# Tuning a minibinder against Nocardia EspC

The target is EspC, an excreted virulence factor of the type VII (ESX) secretion system in Nocardia. Its binding site is mostly helical, with nonpolar side chains interspersed among charged ones.

Target sequence: MALLKADVDQLNTLAGTLEEVGNAIDAVDIRSAVARVREALDGCDIVAVCEQAGEFIEGAYLRVAERERAIGSKIRTCASDFAMTDENFKKAMDEYDFHGSGAR

Starting binder, a 93-residue helical design: SAAEILYRAGYVPEDLSDQYDEKMLEVAKILANSSLSSEERKARLSELLGRFQSLARSFEEAAREIPEFAEFFQISRGLVLRAVGVVKELIAS

A model of the two together, with the target as the first chain:
Amino acid sequence: MALLKADVDQLNTLAGTLEEVGNAIDAVDIRSAVARVREALDGCDIVAVCEQAGEFIEGAYLRVAERERAIGSKIRTCASDFAMTDENFKKAMDEYDFHGSGAR
Amino acid sequence: SAAEILYRAGYVPEDLSDQYDEKMLEVAKILANSSLSSEERKARLSELLGRFQSLARSFEEAAREIPEFAEFFQISRGLVLRAVGVVKELIAS
Repeated sequence: MALLKADVDQLNTLAGTLEEVGNAIDAVDIRSAVARVREALDGCDIVAVCEQAGEFIEGAYLRVAERERAIGSKIRTCASDFAMTDENFKKAMDEYDFHGSGAR
Repeated sequence: SAAEILYRAGYVPEDLSDQYDEKMLEVAKILANSSLSSEERKARLSELLGRFQSLARSFEEAAREIPEFAEFFQISRGLVLRAVGVVKELIAS
């Protein structure tokens, strides 16, 4: 069934939130936050491991930020498609299916 | 060890992403489902609102339990609270 105009407006609002989350993540100074964790842990003999972990943490946040923006962009694209159906929209969203609800 | 704690922090953002995105994608599917009555839509959105609120509480609790990582958990909580706000607006409209 085709998307209603009111549903499109709400979907664009939701997409905007996801894009803002991605941008908010990028605005966080992850390296400074990691430095504060290192200070709280009080261990000089692990400096190389802490630097490696810092790069890992920053990389993880960057991947999440890009993912949030990608999902937001997909929602906007689907909501703008006048031929979009409920079934095809669900399929597009299910591409991002996650196994987090009981795993890991 | 400090190394182990730091590696665990590297999984927090991806754990947030898994849980956050699952719920946001469900919201999107509800909004796109034209077969739902207004009352059915509100009921499903209200259930998801509760799940977002529970997630925010879990991050607040984690920040208290692992204060060395509190800043990361508060970042995650803030992002979840943005979703809480949006879902409340969707229910009210």

All structures and binding changes here come from a prediction model, not from measurement. Each mutant is built from and compared with the working design, the best so far. Mutated positions belong to the binder, and the residues they touch belong to the target.

## D to W at position 18, A to L at position 32

D18 rests against target F98, and A32 against F89. Is this version predicted to be a better binder?

No, it is a far poorer one, and the model cannot place it reliably. Either larger side chain may crowd its aromatic neighbour.

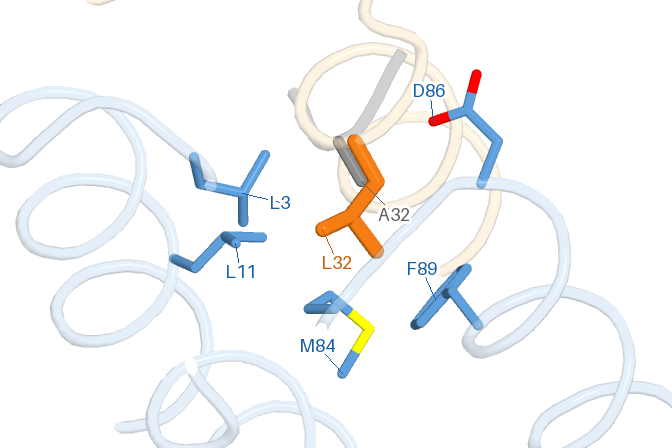
A to L at position 32 near target L11 and F89, with the old side chain gray, the new one orange and target residues blue. Throughout, dashed lines are the polar contacts of just the one model drawn; the text follows the consensus of the predictions, so the two can differ.

## K to R at position 29, L to Y at position 31

K29 touches target K90 and M93 and forms a salt bridge with D94, while L31 meets Q10 and L11. Is this mutant predicted to bind more strongly?

No, it appears to bind far more weakly, with no dependable binding mode. Arginine keeps the charge, making the bulky tyrosine a plausible but unproven cause.

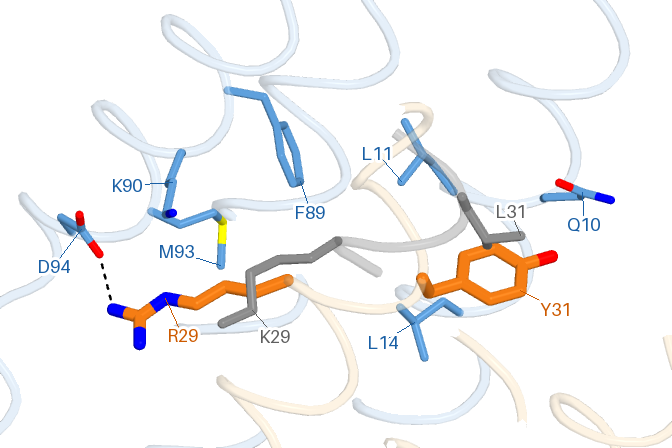
K to R at position 29 and L to Y at position 31, with target Q10, L11, M93 and D94.

## F to L at position 69

F69, in a loop, touches target V37. Does leucine strengthen the modelled hold?

Yes, and this mutant becomes the working design. L69 has no consistent partner, but binder L6 gains target R38, and binder D18 pairs with R67. A small resettling may help, since the local contacts do not explain the gain.

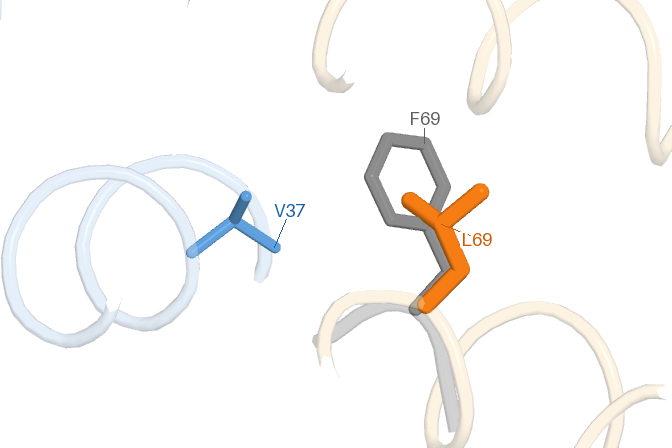
F to L at position 69, with target V37.

## D to P at position 21, S to G at position 35

D21 pairs with target R67, touches I71 and lies near the like-charged E68. S35 grazes D86. Is this version expected to bind better?

No, it binds more poorly. P21 touches R67 and F98 without a salt bridge, G35 still grazes D86, and the binder shifts. Lost charge pairing and proline's strain on the first helix are plausible causes, though glycine may contribute.

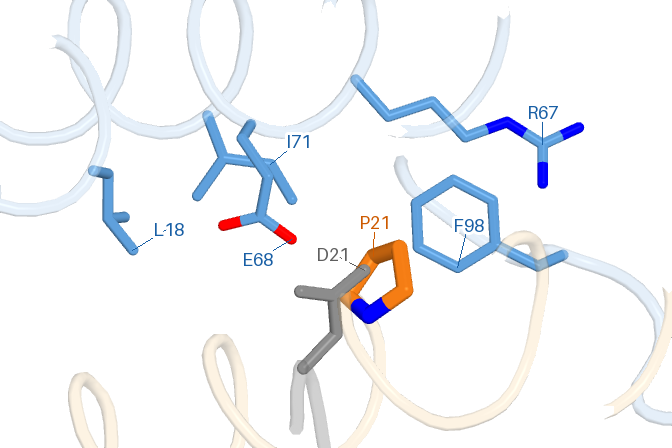
D to P at position 21, with target R67, E68 and F98.

## R to K at position 41, F to G at position 72

R41 pairs with target D7 and hydrogen-bonds to Q10. F72 covers A33, V34, V37, I57 and Y61. Is stronger binding predicted?

No, binding appears far weaker. K41 keeps D7 but loses Q10, and G72 loses steady contact altogether. Uncovering that nonpolar patch probably hurts, but the two effects are not separated.

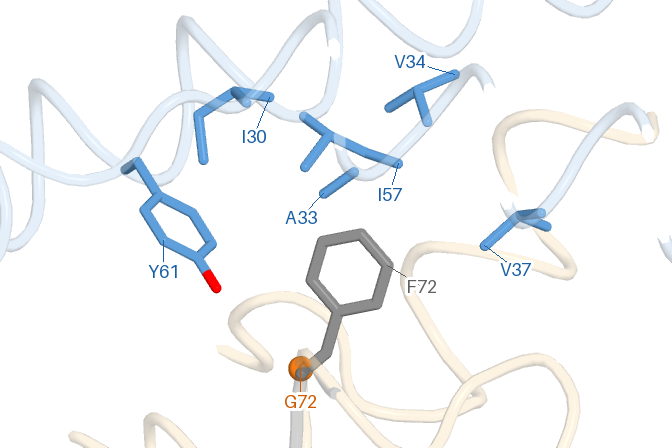
F to G at position 72, with target V34, V37, I57 and Y61.

## A to M at position 9, Y to V at position 20

A9 touches target I57, and Y20 touches L18. Do these mutations strengthen the computed hold?

No, it weakens. M9 keeps I57 and adds V37, while V20 falls out of contact. Methionine may crowd the interface, or valine may be too short.

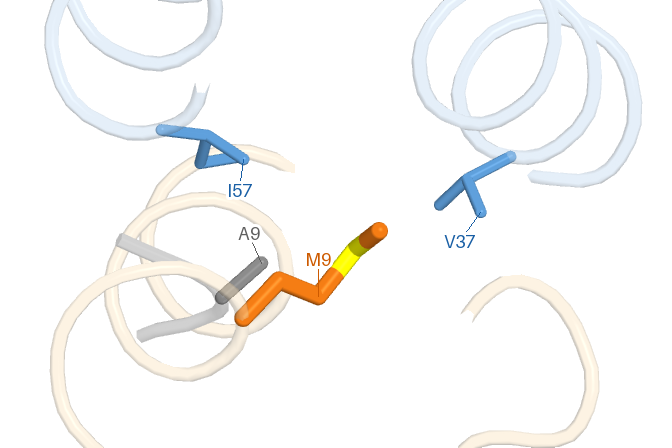
A to M at position 9, with target V37 and I57.

## F to Q at position 72

F72 spans the patch formed by target A33, V34, V37, I57 and Y61. Is the glutamine version predicted to be a better binder?

No, it is far poorer. Q72 retains only A33. This single mutation suggests that a polar amide cannot replace the ring's broad hydrophobic surface.

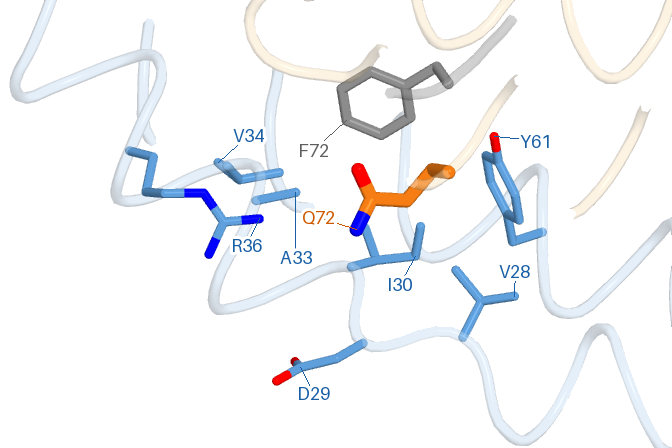
F to Q at position 72, with target A33, V34 and Y61.

## F to Q at position 72, V to E at position 86

F72 covers that same patch, and V86 touches target T17. Is this pair predicted to bind more strongly?

No, it appears to bind far more weakly. The binder shifts: Q72 meets V28, I30 and A33 and makes a backbone hydrogen bond with Y61, while E86 touches L14 and T17. Glutamine alone causes a large drop, so glutamate's effect is unclear.

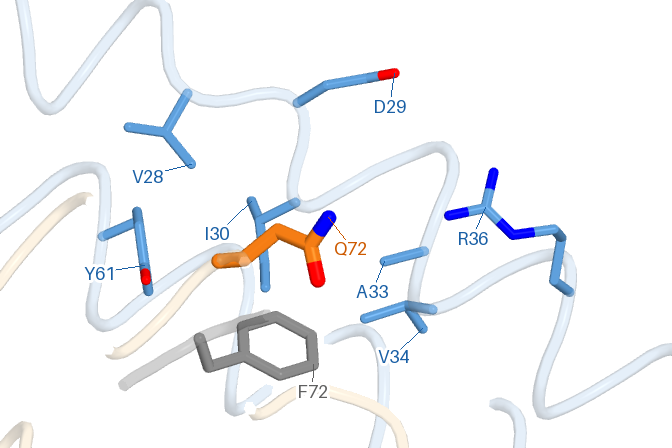
F to Q at position 72 in the double mutant, with target V28, I30, A33 and Y61.

## S to G at position 34, L to E at position 79

S34 touches target M1 and hydrogen-bonds to D86 through both side chain and backbone. L79 lies against V21 and I25. Does the modelled hold strengthen?

No, it gets far weaker. G34 keeps only the backbone bond. E79 touches V21 and A24, near the like-charged E20. The lost bond and the repulsion could both contribute.

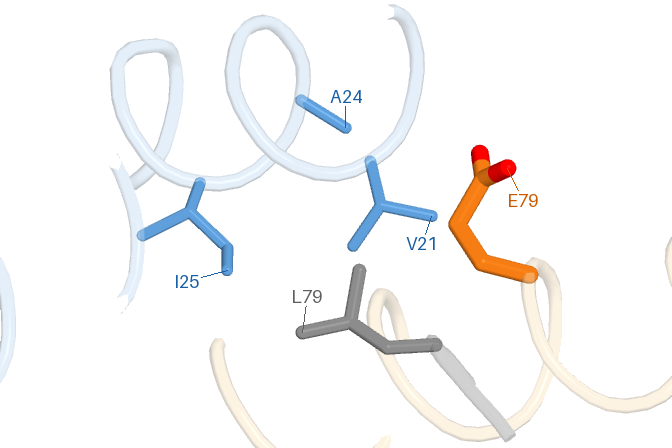
L to E at position 79, with target V21, A24 and I25.

## A to E at position 83

A83, in the third helix, has no regular partner on the target. Is the glutamate version expected to bind better?

No, it binds more poorly. E83 just brushes L14 and T17, probably bringing a charge to the interface with nothing to balance it.

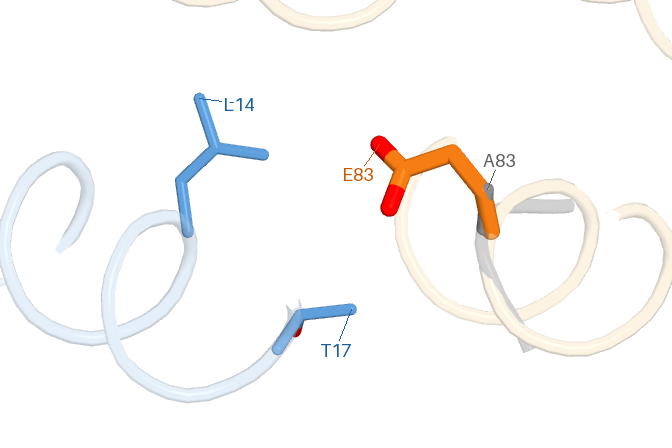
A to E at position 83, with target L14 and T17.

## F to I at position 72, R to K at position 82

F72 covers the patch around target V37 and I57, while R82 lightly touches E20, V21 and A24. Is stronger binding predicted?

No, it appears far weaker. K82 gains a salt bridge with E20 and rests on V21, but I72 keeps only Y61, including a backbone hydrogen bond. Position 72 may need the ring's reach as well as hydrophobicity, although lysine's effect is not isolated.

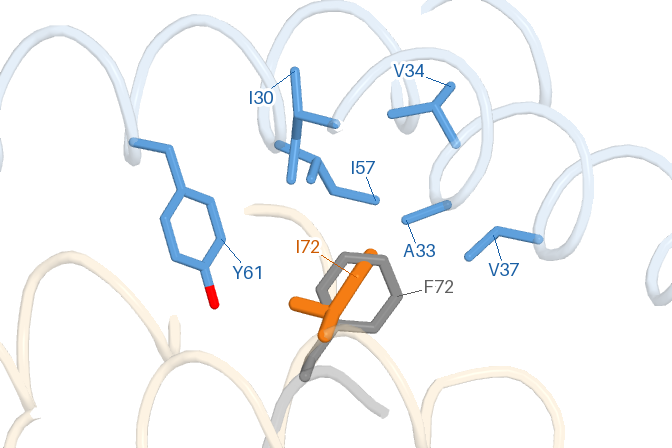
F to I at position 72, with target V37, I57 and Y61.

## L to M at position 6

L6 sits among target V37, R38, C50, A53 and I57. Does methionine strengthen the computed hold?

No, binding stays roughly where it was, and the working design is unchanged. M6 trades V37 and I57 for L41, apparently filling the space about as well.

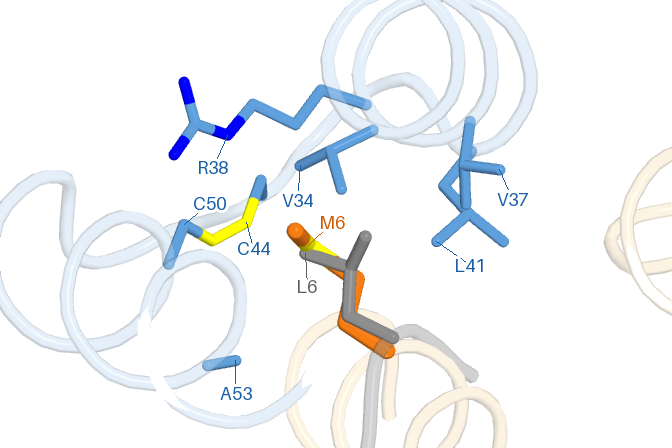
L to M at position 6, with target R38, L41, C50 and A53.

## R to F at position 41

R41 forms a salt bridge with target D7 and a hydrogen bond with Q10. Is the phenylalanine version predicted to be a better binder?

No, it is far poorer, and its placement becomes uncertain. Phenylalanine can make neither interaction, which likely explains the loss.

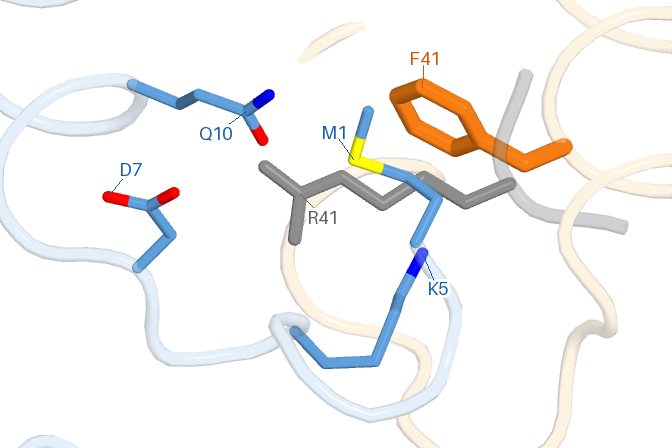
R to F at position 41, with target D7 and Q10.

## V to A at position 86

V86 rests against target T17. Is this mutant predicted to bind more strongly?

No, it appears comparable, so valine stays. A86 still touches T17, suggesting that the extra bulk adds little.

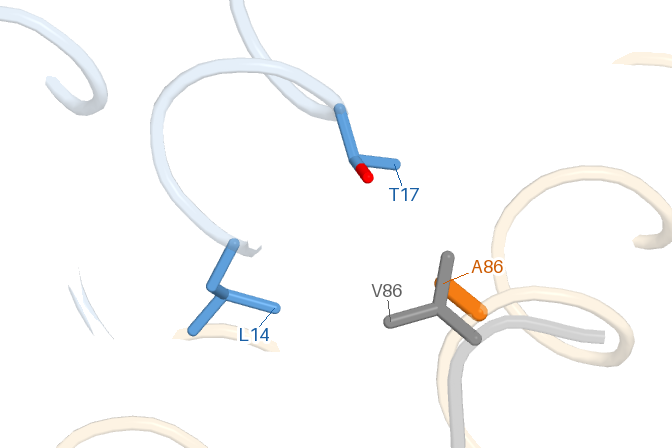
V to A at position 86, with target L14 and T17.

## A to E at position 28

A28 faces target F89. Does glutamate strengthen the modelled hold?

No, binding gets far weaker, and no trustworthy complex emerges. A longer, charged side chain probably fits badly into this snug, nonpolar spot.

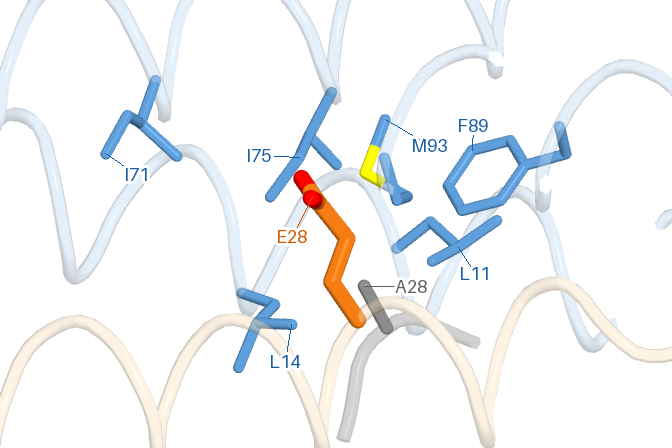
A to E at position 28, laid onto the earlier design's pose, with target I75, F89 and M93.

## P to F at position 13, L to F at position 69

P13 touches target A60 and Y61, while L69 has no consistent partner. Is this version expected to be a better binder?

Yes, and both mutations are kept. F13 adds I25 and V64 to proline's contacts, and F69 meets I30, A33, V37 and I57. The rings likely cover more hydrophobic surface, and removing proline may steady the first helix.

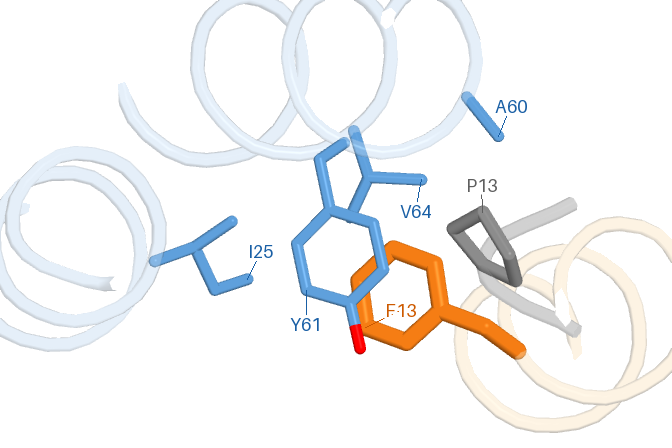
P to F at position 13, with target I25, A60, Y61 and V64.

## The best design

Final sequence: SAAEILYRAGYVFEDLSDQYDEKMLEVAKILANSSLSSEERKARLSELLGRFQSLARSFEEAAREIPEFAEFFQISRGLVLRAVGVVKELIAS

Position 69 is back to phenylalanine, so P to F at position 13 is the only difference from the start. That mutation therefore accounts for the far stronger predicted binding relative to the starting binder, and the modelled interface is confident.

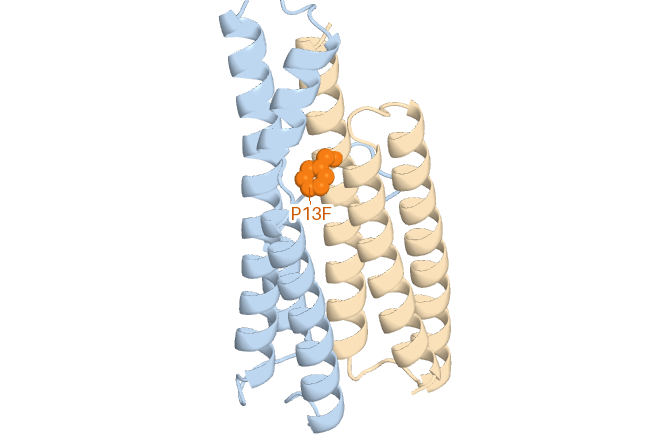
The final complex, with the target pale blue, the binder pale orange and the changed side chain as orange spheres.

## What this target wants

The predictions favor phenylalanine at binder position 13, against target I25, A60, Y61 and V64. They also favor it at 72, where every mutant with a replacement does far worse. In the final model, F69 covers much of the patch F72 once held, and F72 touches target V28 and A33.

The predictions also support arginine at 41, facing target D7 and Q10, and a small nonpolar residue at 28, facing F89. Evidence for keeping binder D21, S34 and L79 is less direct, coming only from paired mutations. Position 6 accepts leucine or methionine, and 86 accepts valine or alanine.

The changes to avoid, by these predictions, are glutamate at 28 or 83, a polar side chain at 72, and loss of the positive charge at 41.